Fitting a minibinder to a charged site on UPF0311 protein LH20_13450

How does a small protein grip a surface where greasy patches sit among charges of both signs? That is the problem posed by this site on LH20_13450, a UPF0311 protein from Alphaproteobacteria. Its methionines, leucine and isoleucine offer something to bury, but the neighbouring aspartates, lysines and arginines are costly to take out of water unless they find partners.

The target sequence: MEEPRFRFLCSYRATFTEPQQMVGKAHFGRRMIAALTGGEVEGDRLRGRVMPSGGDWATIDDNDTLRLDARITMETHDGALIYVSYRGILRPLSAAHKHARNGGPQTPEEKAEVYFRTTPMFETGDERYAWLNDIVAVGLGASIGGAVRYDVFELL

The starting design, a 64-residue minibinder: SEENFNPGLMLYILEMFLDRRLRLGKITKAEQKEKAAMFKKQTPEQQAEAVDGVVEVGRAERAQ

Co-folded model of the target and the binder:
């Protein structure tokens, strides 16, 4: 069986308004909305900023799991706009929250305790970055007080 | 620090664990409502301790 291969695409950090918008319990769990205020994108193939728009329309179930449903815009250093949408899973939410409450970077033990993975999809009309329209990627996430950080890898 | 404290998210985590306990028959609806109301009146330190407490109970119950 062939193993999948990945190539680093970029890292990005996004900040969001606090407190989040606590919509409350509905039919599948509790809705929590995190509105973005900005951020940075770093990488050889993709760098720039996260625009102060969009957000994550997350749900939280009774099984210690946060499910992400996010839509953001990146602006590259050379002025292209890229729409990024992603779903994901963060669990156990209680552990991730406790790590974030303590502040600072996660230790290797804390990082191993939390599963935080996303599946970003990209859309852009800019020819310099149109190759993003045709890739499948994964993100490795981390929460750091008031912000999230992702390392993003292209599936080859 | 106070900047790392998020009482809304803490309440969600508390209620998430209480929802599971309610579904499993470990608490009643009245008990759940009372715990959530008490949580809202607590200091930030008491709220963090309350969340940590329900998390520990939930982990112990899943380990059995």

Every structure here is computed, and the binding outcomes come from those models rather than from measurements.

The binder meets the target mainly through its first and third helices. Each variant makes one change to the baseline, meaning the best design so far, and is compared with it.

What happens to binding if we go with Met16→Phe? Prediction: binding gets weaker. The methionine, on the binder's first helix, rests against the target's acidic loop at Asp61, Asp62 and Asp64. With phenylalanine, no reliable bound arrangement emerges. A rigid, bulky ring may be hard to fit beside this loop.

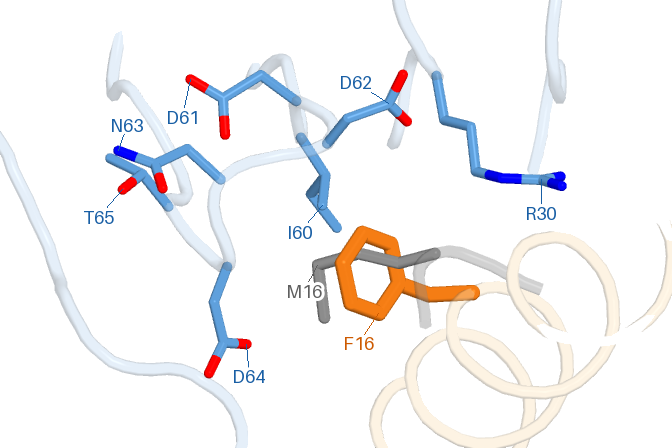
Met16→Phe near target Asp61, Asp62 and Asp64, with the old side chain in gray, the new one in orange and target residues in blue. Dashes in these pictures mark polar contacts in a single prediction; the text follows the consensus of the predictions, so the two can differ.

What's the verdict on Met16→His? Prediction: unfavourable, with weaker binding. Histidine could in principle hydrogen bond to those same aspartates, yet the binder's placement becomes uncertain. With both a polar and a nonpolar ring faring poorly, shape looks a likelier problem than polarity.

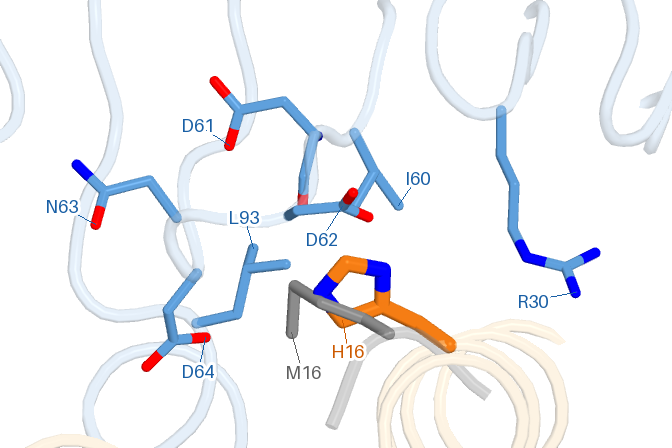
Met16→His beside target Asp61, Asp62, Asn63 and Asp64.

Does Glu3→Gln help or hurt? Prediction: it helps, and joins the baseline. In the binder's opening loop, the glutamate grazes target Glu18, whereas the glutamine lies lightly against target Arg101 and Asn102. Binder Asn4 also gains a backbone-to-backbone hydrogen bond with that arginine. Removing a negative charge may let the loop settle differently, though such light contacts are thin evidence.

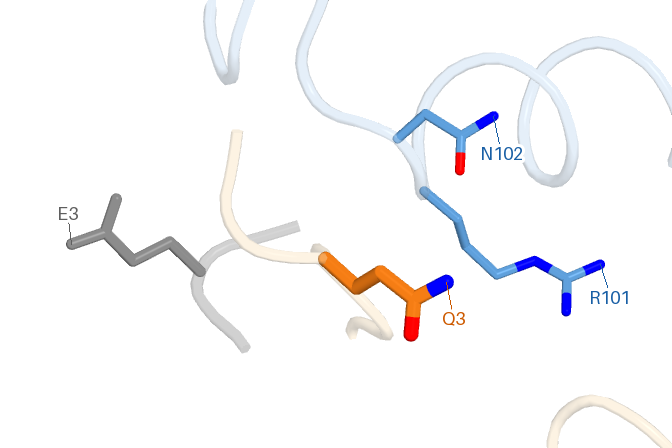
Glu3→Gln with target Arg101 and Asn102.

Is Phe5→Asn a gain-of-affinity change? Prediction: no, it reduces affinity sharply. The phenylalanine, in the same binder loop, leans on target Arg101, and the asparagine variant has no dependable fit. Aromatic rings pair well with arginine's flat, charged end, and a small amide probably cannot replace that surface.

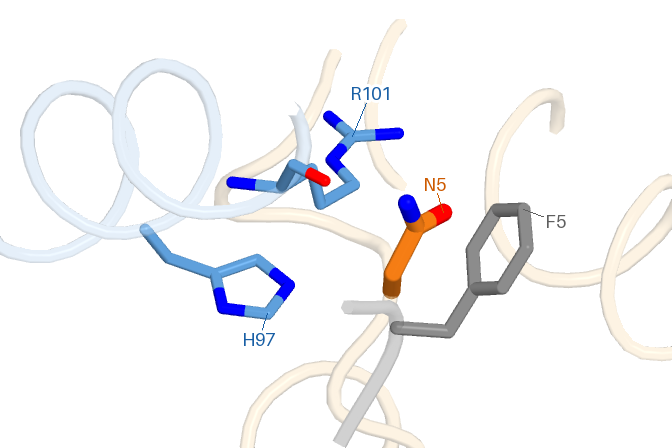
Phe5→Asn with target His97 and Arg101.

So if we introduce Ile13→Arg, does binding go down? Prediction: yes, it drops a long way. From the first helix, the isoleucine nestles against target Leu93, Ser94 and His97. With arginine, the complex cannot be modelled with confidence, plausibly because a long, charged side chain is being pushed into a snug, partly nonpolar spot.

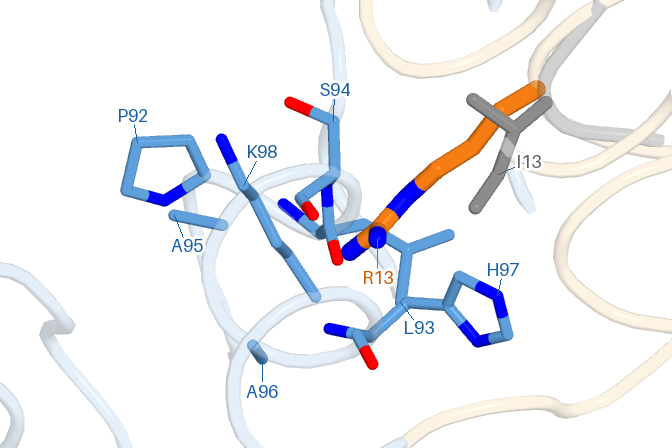
Ile13→Arg facing target Leu93, Ser94 and His97.

What happens to binding with Leu9→Gln? Prediction: it gets much weaker. One helical turn from binder Ile13, this leucine touches target Met32, Leu93 and His97. Glutamine leaves the docking unresolved. The likely cost is burying a polar amide where a hydrocarbon sits comfortably.

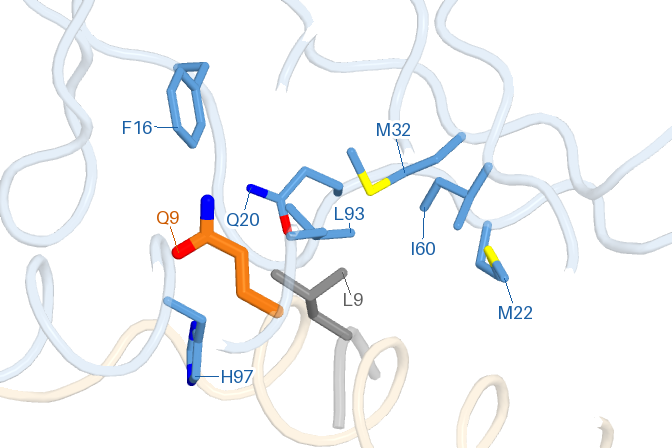
Leu9→Gln among target Met22, Met32, Ile60, Leu93 and His97.

What's the verdict on Phe5→Tyr? Prediction: unfavourable, with weaker binding. Tyrosine keeps the ring that meets target Arg101 and adds only a hydroxyl, but the binder still finds no convincing position. The loss is smaller than with asparagine, suggesting that the ring has value. The contacts do not explain why the hydroxyl hurts.

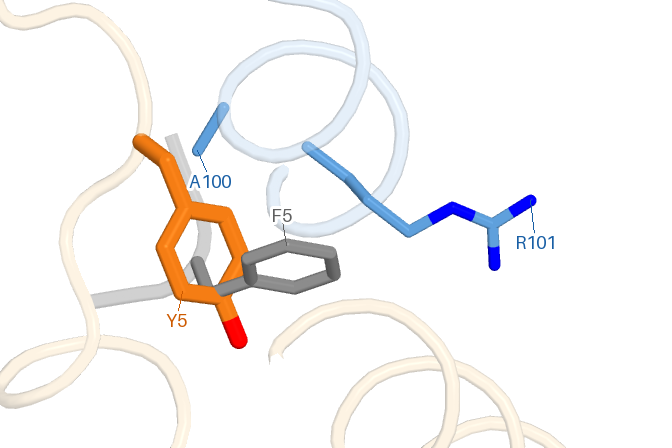
Phe5→Tyr next to target Ala100 and Arg101.

Does Arg20→Ile help or hurt? Prediction: it hurts badly. This first-helix arginine only brushes target Asp62 and Asn63, yet with isoleucine the binding geometry is in doubt. So little contact hardly accounts for the size of the loss, although a positive charge near the acidic loop may matter even at a distance.

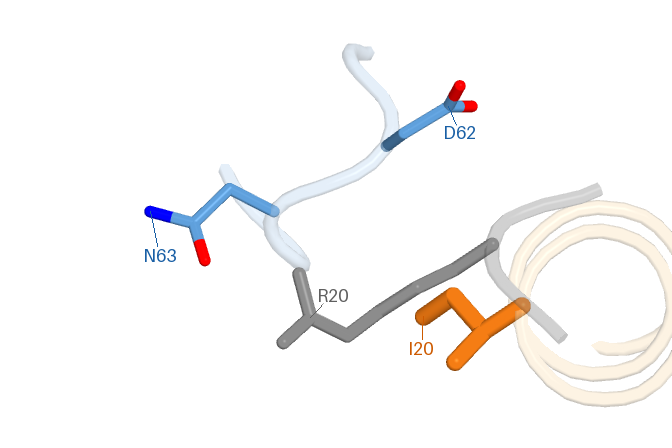
Arg20→Ile near target Asp62 and Asn63.

Is Glu2→Val a gain-of-affinity change? Prediction: no, affinity is about unchanged, so the baseline keeps its glutamate. That loop residue skims target Arg101 and Asn102, while valine makes no lasting contact. Binder Tyr12 and Ile13 lose touch with target Met32 and Leu93, respectively. The backbone hydrogen bond from binder Asn4 goes too, which suggests that it is not essential.

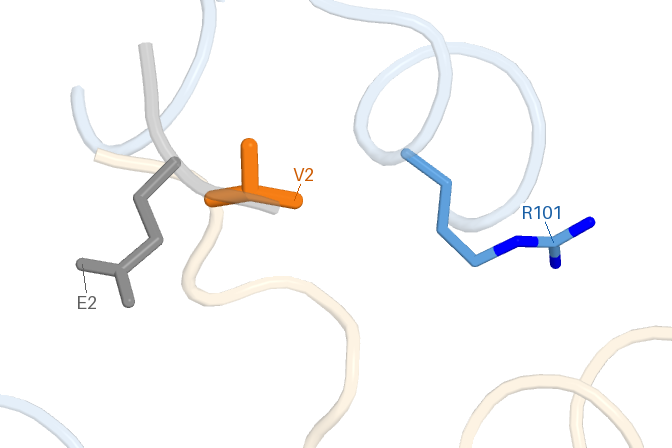
Glu2→Val with target Arg101.

If we introduce Arg62→Asn, does binding go down? Prediction: no, it holds roughly steady. This arginine, near the end of the binder's third helix, just reaches target Asn63, and the asparagine has no regular partner. Such a marginal contact seems to be worth little, and the change is not kept.

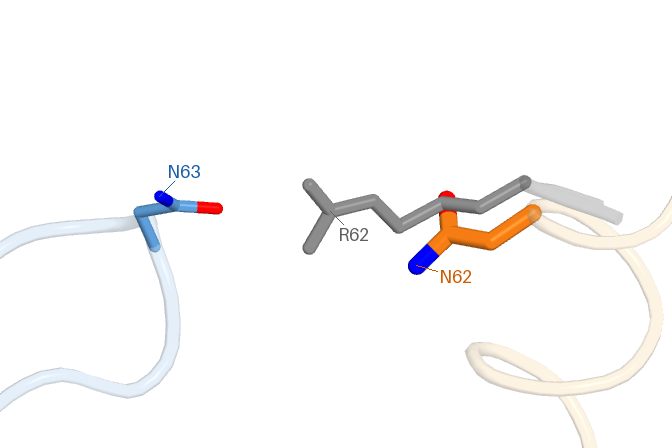
Binder Arg62→Asn with target Asn63.

What happens to binding if we go with Asp52→Gln? Prediction: it gets weaker. On the third helix, the aspartate lies against target Lys98 and forms a salt bridge with target Arg101. The glutamine variant yields no trustworthy complex, probably because a neutral amide cannot supply the same attraction to this positive patch.

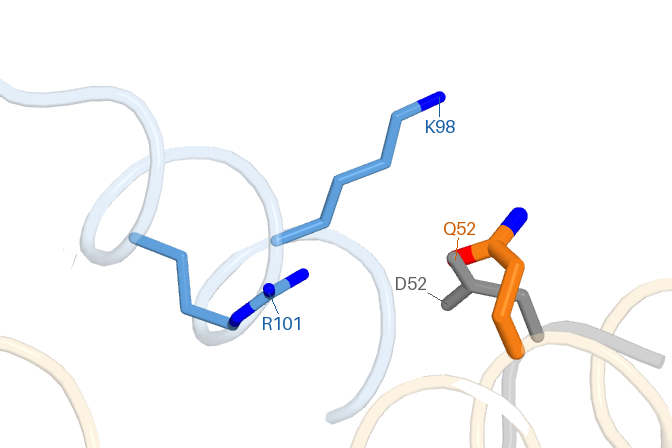
Asp52→Gln beside target Lys98 and Arg101.

What's the verdict on Met16→Ala? Prediction: favourable, and binding improves greatly. The change enters the baseline. Where methionine presses on target Asp62 and Asp64, alanine makes only glancing contact with target Arg30, Asp61 and Asp62. Elsewhere, binder Arg20, Val54 and Val55 gain contacts with target Asp62, Ser94 and Ala95, respectively, while binder Asn4 and Phe17 stop packing against target Arg101 and Asp64.

Since both rings fare worse than methionine here and alanine fares far better, crowding is a reasonable inference. A small side chain may let the helices seat more comfortably.

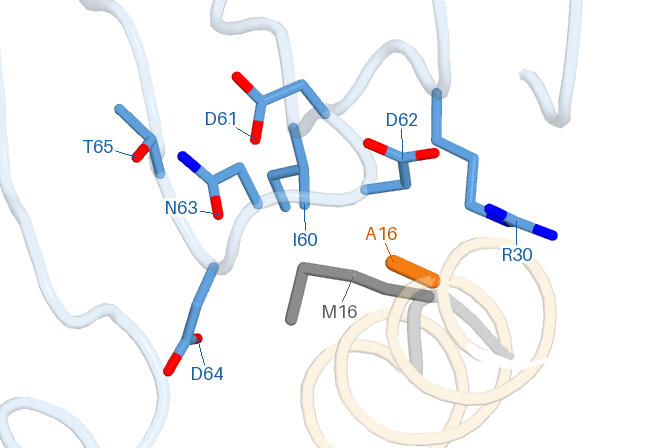
Met16→Ala near target Arg30, Asp61, Asp62 and Asp64.

Does Arg59→Ile help or hurt? Prediction: it hurts a great deal. This third-helix arginine forms a salt bridge with target Glu113, despite lying near the like charge of target Lys98. Isoleucine has no stable contact. Binder Phe5 loses a backbone hydrogen bond to target His97, binder Leu9 and Val55 part from target Leu93 and Lys98, and binder Arg62 ends up near another positive residue, target Arg91. The bridge may help hold the wider interface in register.

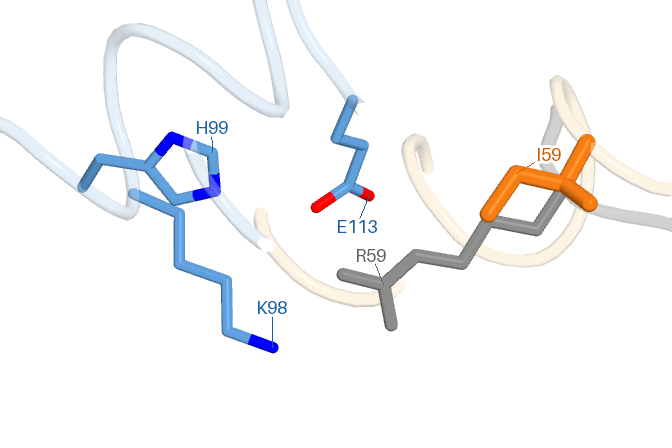
Arg59→Ile with target Lys98, His99 and Glu113.

Is Ala30→Glu a gain-of-affinity change? Prediction: no, affinity is essentially unchanged. The position is on the binder's second helix, and neither side chain consistently reaches the target, so the added charge presumably stays in water. The baseline keeps alanine.

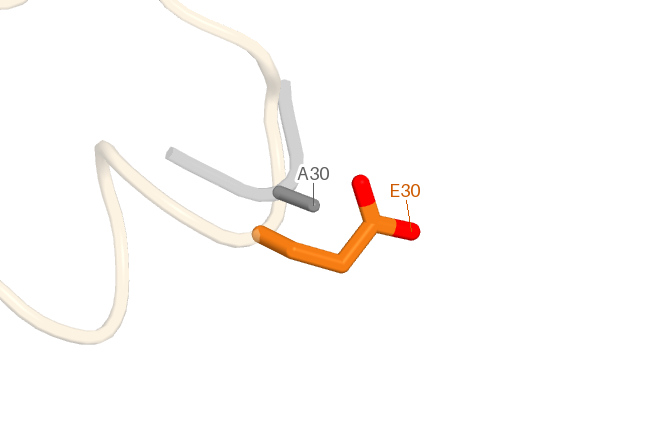
Ala30→Glu, with no target residue close enough to draw.

So if we introduce Arg59→Glu, does binding go down? Prediction: yes, it drops steeply. The salt bridge with target Glu113 gives way to two neighbouring negative charges, and binder Phe5, Leu9 and Val55 lose the same contacts as in the isoleucine variant. Repulsion may contribute, but the missing bridge is an explanation that fits both replacements.

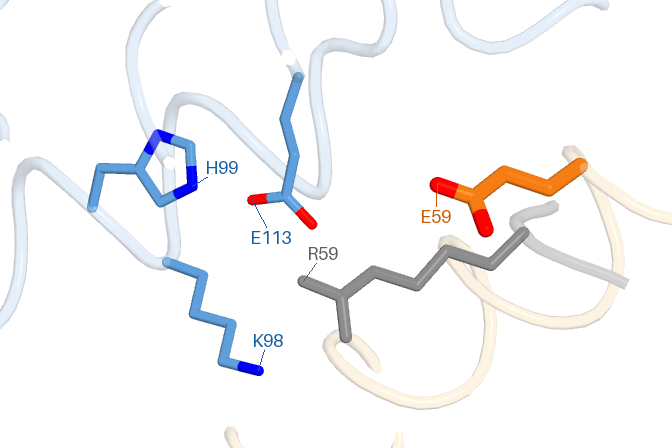
Arg59→Glu with target Lys98, His99 and Glu113.

What happens to binding with Arg21→Gln? Prediction: it improves, and the change is kept. Neither side chain at this first-helix position has a persistent target partner, and binder Leu9 even loses its contact with target Leu93. The contacts do not explain this gain.

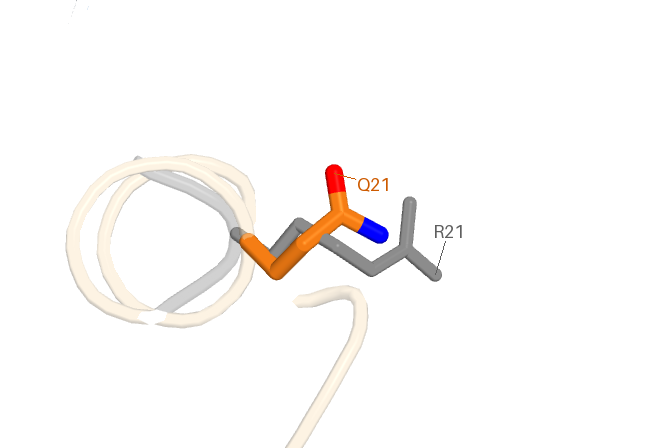
Arg21→Gln, with no target residue near enough to show.

The best design overall carries Glu3→Gln, Met16→Ala and Arg21→Gln. Its interface is confidently modelled, and it is predicted to bind far better than the starting design.

Its sequence: SEQNFNPGLMLYILEAFLDRQLRLGKITKAEQKEKAAMFKKQTPEQQAEAVDGVVEVGRAERAQ

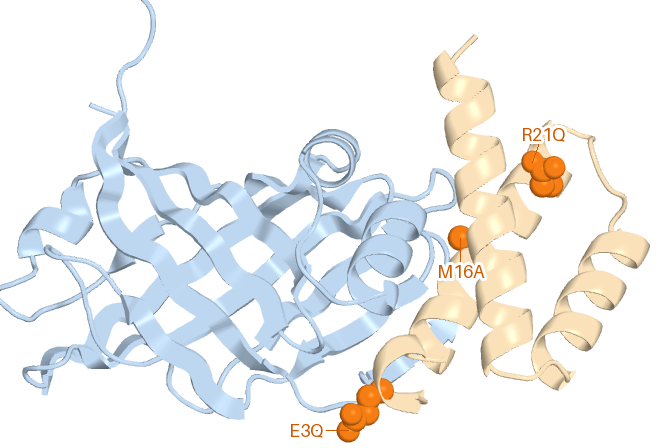
The whole final complex, with the target in pale blue, the binder in pale orange and the changed side chains Gln3, Ala16 and Gln21 as orange spheres.

So what does this target want? The predictions favour nonpolar side chains at binder Leu9 and Ile13, against target Met32, Leu93 and His97, and a plain phenyl ring at binder Phe5, beside target Arg101. Binder Tyr12 also looks central, touching target Met22, Met32 and Ile60 and hydrogen bonding to the target backbone, though no variant tests it.

Around that core, the predictions favour complementary charges: binder Asp52 for target Arg101, binder Arg59 for target Glu113, and binder Arg20 near the acidic loop. Further modelled but untested salt bridges join binder Glu15 and Asp19 to the target's Lys25 and Arg30 patch, and binder Arg23 to target Asp62. Glutamine is preferred at binder positions 3 and 21, for less certain reasons.

The models argue against putting polar groups into the nonpolar contacts, removing the charges at binder positions 20, 52 and 59, or placing a ring at position 16. There, beside the target's acidic loop, they favour a side chain as small as alanine.